User: I have a 74-residue minibinder designed against a J domain-containing protein from Finegoldia.

Target: MIKKIIKVDHNGKYDDEIDKLRVSVSMLLLERDNLLLHECKNIEDQYILKFGKLEYKVYEAECDYRRLKRKLELIIICRNHNKPIDLKKIDEQLEKELAEFYKKLNARLDEIEEANRRASLPKLSKEDAAELKSIYRKLIKKLHPDMNPNVTEYEKELFNKVVECYENGDLMGLQIIAITLGEDTPITPENTFEEKQRLTLLVDKLNSEIHEIKTTYPYILLETLADKQKTAERYKQLHEMYDRYLYQIKIYTDEIERYLNEE

Starting binder: SRDRRILAPMLFEIYKGTDKDNPKRMRDMKEVLRIAKRGLKEGKTLKEILDELLEALKDNPHIVSTVREAKKQV

A model of the two together, with the target as the first chain:
């Protein structure tokens, strides 16, 4: 009894603090979702558009080097056992042994093609993108379970559609949902000590998640993409790797020809 | 609540069938949203909103058909 009365006596104090925490949570939820659903995807695509073709060439050259190195080993084995060199069987064996490398090579090409396709799609204007974020944040306040743990199953399902629209940049879809919900009746939990604690922990959790996103792949690629010196260093590194593989390819090609001509 | 459960699917069906590359059809869709938003803000019944849509957009067969289907539920 007495402790419950004391909590009621503090409700006015918690109202101001809880309202500030709710504002913070809504903004952090928007920031996290914008990072995950938009910024990180854009950063990864920009990296692929800038470096993907050269990285593919480097990996292709590595596959060629590995194939030639193994081909020479198989030729030497045949010669050491006084067996005829059957190039068709050797090529069949190489296809089997290198299958995983060729799968990775083809997957990289698919990633480049998909990044190019996404880059050619129409983008929202700056004004429409800002409106998308604004409507999404308003819908977070009304429907997001973290903002209101008492949301109904209908509201949870509706919020899943809201997230889908936000992810896909579907401004009109968000506008339709916002119209049907109305503007003036957010449902908020009571302002209690327990609600303050819940929101405080949620702010800490969201800040940690945002920090983790910004310090890991793919967000960390942004530093390289934004810095002309780091971009130039990455190109130089990739060209040097490519040249090393081309040199090895020549060495092994010449050695294979030497063995085949001696037979 | 019941009104929202009828109105929201109707608006999405109209939107799904709207040719985004046709400026006249996109203006029709914007008018649908304007009428629905205004009607809800002014406290109009769902029937009143649907009747207004039918009159304002009578030259758009897709909208008329979709609104009439929703009106059966009122």

How does it sit?

Advisor: The structures and changes in binding discussed here all come from computation, not experiment. The binder lays its first two helices against a largely nonpolar, helical stretch of the target. On helix 1, R4, L7 and A8 meet target T180, with R4 also hydrogen-bonding to its backbone. L11 touches target I176, and F12 covers G173, I176 and I177. Y15 hydrogen-bonds to D170 in a target loop and rests on M172 and I176.

On helix 2, M29 touches target I176, L33 spans M172, I176 and I179, and K37 and L40 lean on I179. This design is the parent until a mutant outranks it.

User: Is it correct to say that L33→E is predicted to outperform the parent?

Advisor: No, it is predicted to underperform. The glutamate still reaches target I176 and I179 but loses M172. Binder F12 also slips off I176, while Y15 picks up G173. A carboxylate probably pays to shed its water against this greasy patch, with no positive partner in return.

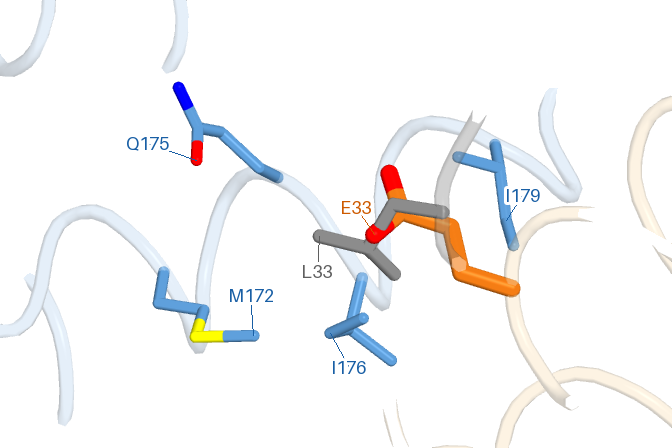
L33→E beside target M172, Q175, I176 and I179, with the old side chain gray, the new one orange and target residues blue. The close-ups each come from a single predicted structure, whose polar contacts are dashed; a bond that most other predictions lack is treated as absent in the text.

User: Does F12→Y make the binder stick better in the predictions?

Advisor: No, it makes predicted binding worse. Phenylalanine lies across target G173, I176 and I177, whereas tyrosine only grazes I176. The sole chemical difference is a hydroxyl, which suggests that this spot has little room for a polar tip on the ring.

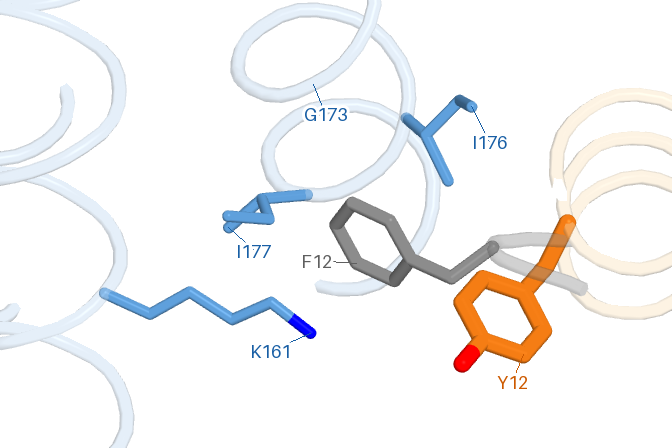
F12→Y near target K161, G173, I176 and I177.

User: I'm worried L7→F + F12→W + Y15→I + K37→E might wreck binding. Should I be?

Advisor: Yes, binding is predicted to worsen greatly. The mutant has no reliable placement on the target, so there are no new contacts to read. It enlarges the ring beside target G173, removes the hydrogen-bond donor to D170, and alters the side chains on T180 and I179. No single replacement can be blamed.

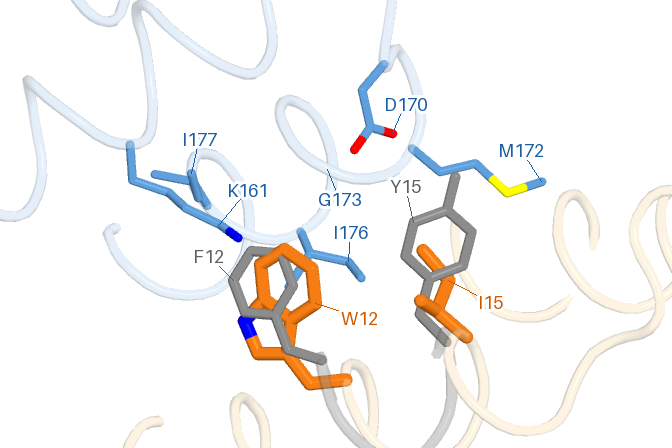
F12→W and Y15→I with target K161, D170, M172, G173, I176 and I177.

User: Would L40→Y be expected to bind better or worse than the parent?

Advisor: Neither; it is predicted to be about the same. Tyrosine rests on target I179 as leucine does. Binder R4 gains a hydrogen bond to the backbone of target L181, and M29 reaches M172, without evident benefit. Position 40 seems to have room for a ring but no need for one. The parent keeps its leucine.

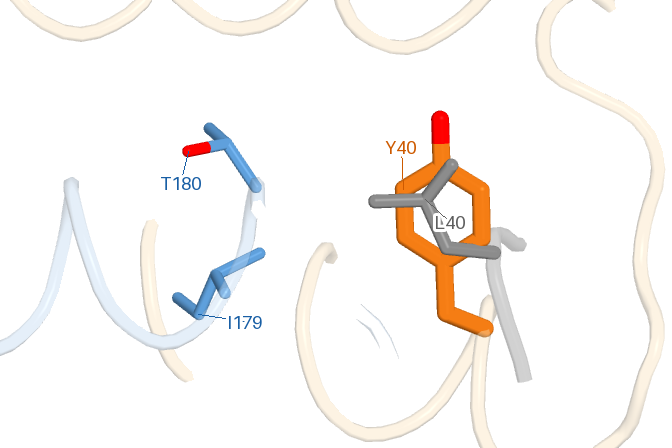
L40→Y next to target I179 and T180.

User: Is it fair to say that L7→I + Y15→V + L33→Y + L40→I beats the parent in the predictions?

Advisor: No, it ranks below it. Binder I7 loses steady contact with target T180, and I40 hardly reaches I179. V15 touches G173 and I176 but gives up M172 and the hydrogen bond to D170, while Y33 keeps the leucine's partners and adds Q175.

Other contacts shift too: binder P9 meets target Y154, F12 trades I176 for L158, R4 bonds to the L181 backbone, and K37 leaves I179. The β-branched side chains may lack the reach of those they replace, though their effects cannot be separated.

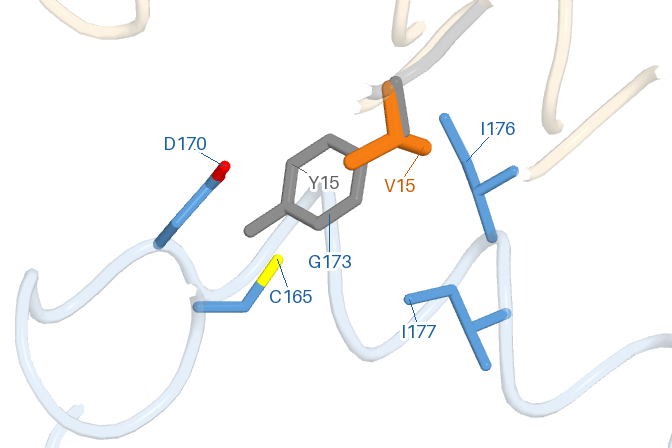
Y15→V with target C165, D170, G173, I176 and I177, the old binder laid onto the new pose.

User: Does L7→K + A8→I improve predicted binding?

Advisor: No, it stays roughly where it is in the predictions, and neither replacement is kept. Isoleucine at position 8 retains target T180 and extends to L158. However, K7 only brushes T180, and binder R4 loses its hydrogen bond there. Gains and losses may cancel, or each may matter little.

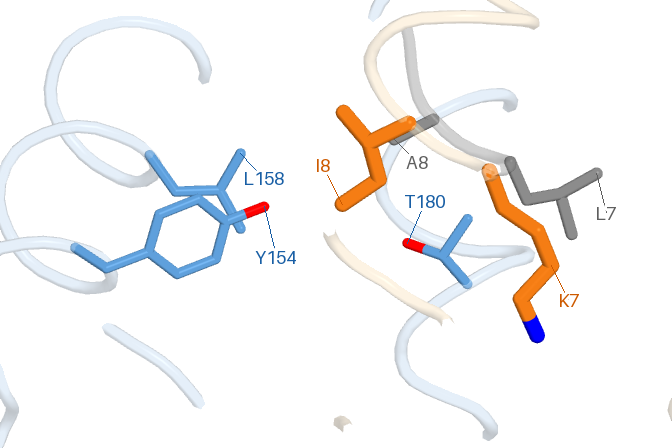
A8→I and L7→K near target Y154, L158 and T180.

User: Should I worry that F12→L might ruin binding?

Advisor: No, it is predicted to leave binding about unchanged, so F12 stays. Leucine holds target I176 but lets go of G173 and I177. Binder Y15 picks up G173, and R4 bonds to the backbone of I179. Since leucine is tolerated and tyrosine is not, staying nonpolar and in touch with I176 seems to matter more than being aromatic.

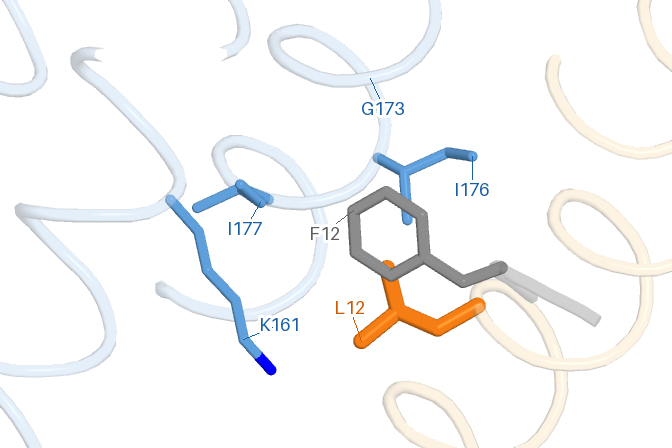
F12→L among target K161, G173, I176 and I177.

User: Would R4→Y + F12→Y + Y15→T + M29→L be predicted to bind better or worse?

Advisor: Far worse than the parent, with no dependable model of the complex. The mutant includes the tyrosine at position 12 that is unfavorable alone. It also shortens the side chain reaching target D170 and changes those against T180 and I176. Which of these deepen the drop is unresolved.

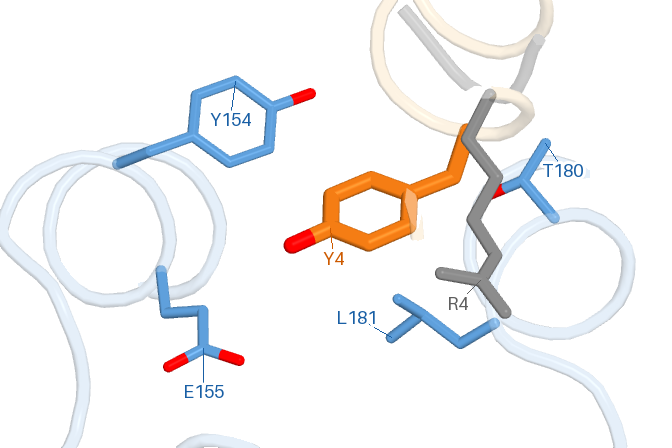
R4→Y near target Y154, E155, T180 and L181.

User: Is it correct that L7→K + L11→V + K37→N + L40→F comes out ahead in predicted binding?

Advisor: No, it falls far behind, and the prediction settles on no trustworthy binding arrangement. In the parent, these positions cover target T180, I176 and I179. Shorter side chains at 11 and 37 plausibly thin that cover on both helices at once. L7→K also appears in a mutant that matches the parent, so it is unlikely to be the whole cause.

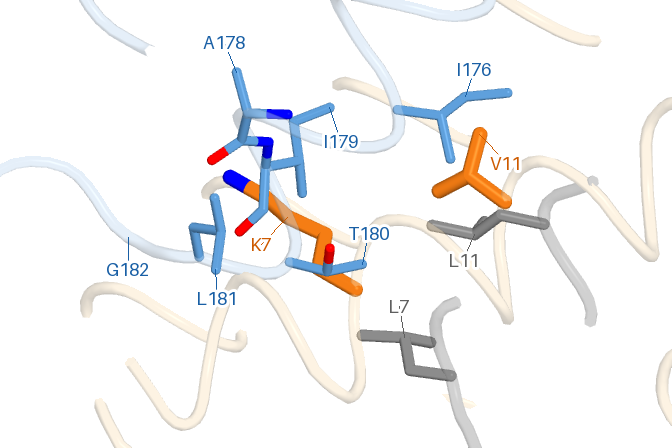
L11→V and L7→K near target I176, I179, T180 and L181, with the mutant laid onto the earlier design's pose.

User: Does R5→E + L11→M help the binder hold on, according to the predictions?

Advisor: Yes, it improves predicted binding and becomes the parent. The contacts do not explain why. Position 5 has no steady target partner before or after, M11 touches target I176 as leucine does, and binder R4 loses its bond to the T180 backbone. Flexible methionine might fit more comfortably, or the charge reversal might help indirectly, but neither is tested alone.

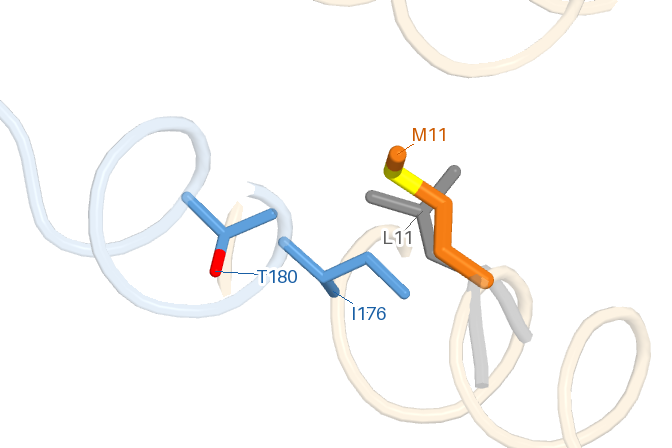
L11→M beside target I176 and T180.

User: I'm concerned that R4→K + L7→F could spoil binding. Should I be?

Advisor: No, the prediction barely moves, and the parent stays. Its R4 touches target T180 and bonds to the I179 backbone; lysine exchanges these for a salt bridge with D184. F7 keeps the leucine's contact with T180, while binder M11 gains T180 and F12 gains L158. The salt bridge may simply offset what arginine provides.

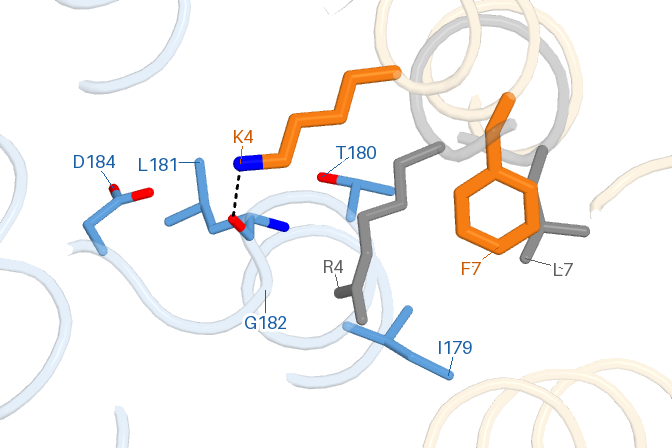
R4→K and L7→F with target I179, T180, L181 and D184.

User: Would A8→L be expected to bind better or worse than the parent?

Advisor: Better, by the prediction, and it is carried forward. Alanine touches only target T180, whereas leucine also reaches I176 and I177. As this is a lone replacement, the gain belongs to it, probably because it buries nonpolar surface that a methyl group leaves uncovered. Shape may count too: the earlier isoleucine, paired with L7→K, reaches L158 instead and brings no net gain.

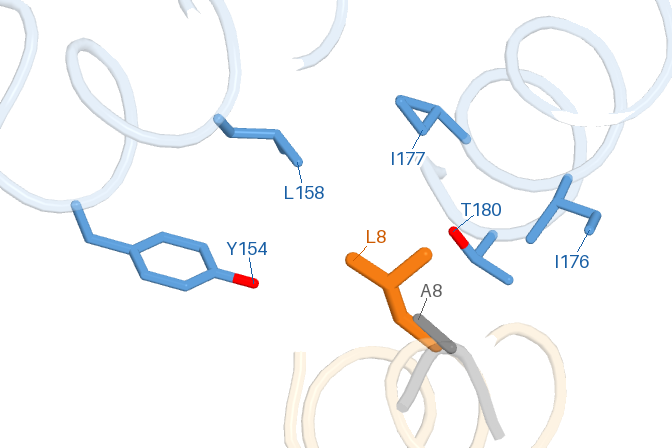
A8→L among target Y154, L158, I176, I177 and T180.

User: Is it correct to say that L8→K + Y15→R + L33→F + K37→V is predicted to surpass this parent?

Advisor: No, it is predicted to bind far more weakly. K8 hydrogen-bonds to target Y154 and keeps T180, but abandons I176 and I177. Binder M29 loses I176 as well. R15 forms a salt bridge with D170, F33 keeps the parent's contacts with M172, Q175, I176 and I179, and V37 stays on I179. Binder E5 gains a hydrogen bond to Y154, and M26 meets M172.

The new polar links do not rescue the mutant. Putting a charge in place of L8 is a plausible culprit, though it is not isolated.

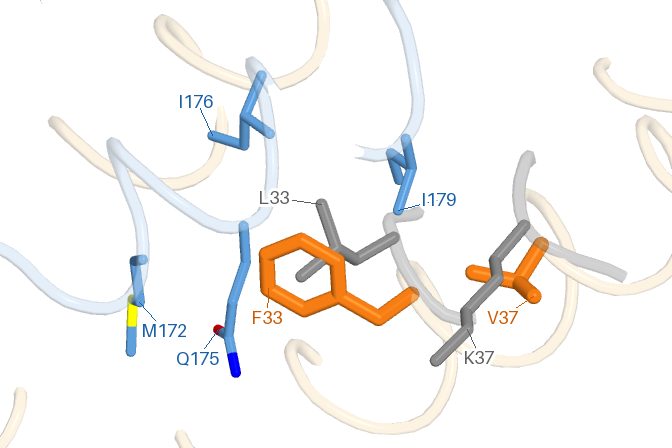
L33→F and K37→V against target M172, Q175, I176 and I179.

User: Does R4→F + K30→V tighten predicted binding?

Advisor: No, the predictions put it about level with the parent, which is retained. Arginine here lies against target T180 and L181, and phenylalanine against T180 and Y154. Position 30 only skims M172 as either lysine or valine, while binder M26 gains contact with it. Position 4 apparently does not need a positive charge.

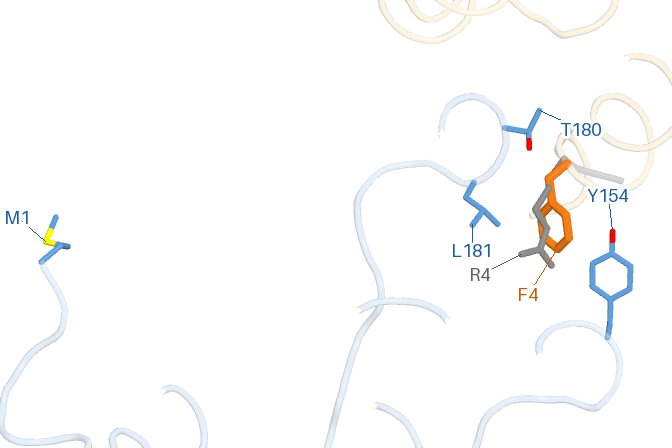
R4→F with target M1, Y154, T180 and L181.

User: I'm worried R4→I + Y15→K + L33→M + Q73→M might wreck binding. Should I be?

Advisor: No, it is predicted to enhance it, and this mutant becomes the parent. I4 keeps target T180 and L181 and adds Y154. K15 replaces the hydrogen bond to D170 with a salt bridge, while its carbon chain lies along M172, G173 and I176. M33 has the same partners as leucine, and position 73, on helix 4, makes no steady target contact either way. Binder E5 now touches Y154, and M26 touches M172.

Broader nonpolar cover and the charge pair are reasonable explanations, but the credit belongs to the whole set.

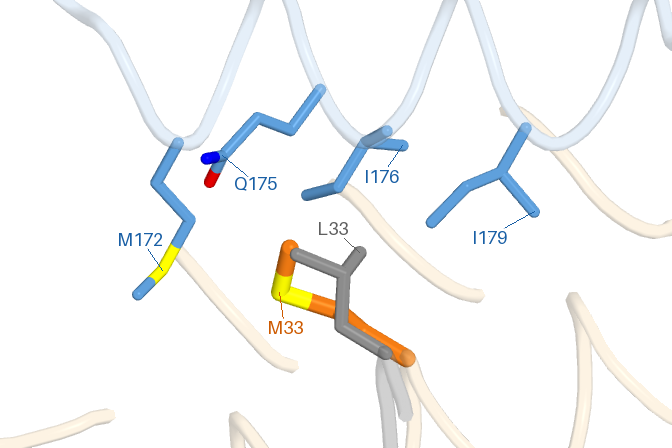
L33→M against target M172, Q175, I176 and I179.

User: Which design is best overall?

Advisor: That last mutant, which carries R4→I + R5→E + A8→L + L11→M + Y15→K + L33→M + Q73→M. It is predicted to bind far better than the starting design, and its interface is modelled with confidence.

Final binder: SRDIEILLPMMFEIKKGTDKDNPKRMRDMKEVMRIAKRGLKEGKTLKEILDELLEALKDNPHIVSTVREAKKMV

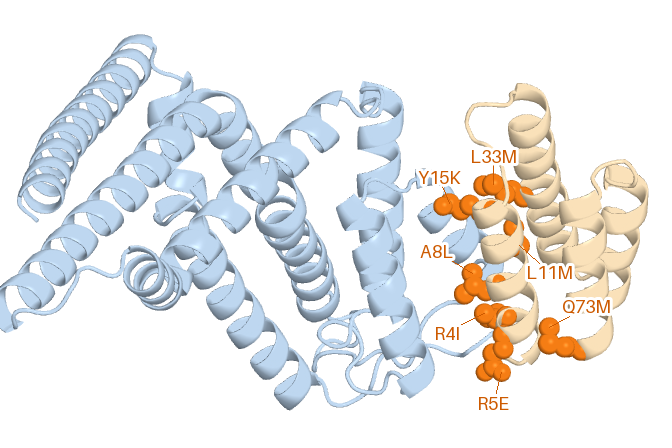
The final complex, with the target pale blue, the binder pale orange and side chains that differ from the start as orange spheres.

User: So what does this target want from a binder?

Advisor: The predictions favor nonpolar side chains enclosing target I176 and its neighbors M172, I177, I179 and T180. Binder positions 8, 11, 12, 29 and 33 form that core. Leucine at 8 has the clearest support. Position 12 suits phenylalanine or leucine, and the best design has flexible methionines at 11, 29 and 33.

At position 15, the favored designs have a long side chain that lies over target M172 and offers D170 a polar partner, as tyrosine and lysine do. The edges are more forgiving: position 4 takes basic or nonpolar residues, with isoleucine in the best design, while 7 and 40 accept leucine or a ring near T180 and I179.

The predictions argue against glutamate at 33 and tyrosine at 12. Less certainly, since these occur only in combinations, they disfavor lysine at 8 and short or β-branched side chains at 11, 15 and 37. They also give no reason to trade nonpolar cover of the core for an extra hydrogen bond or salt bridge.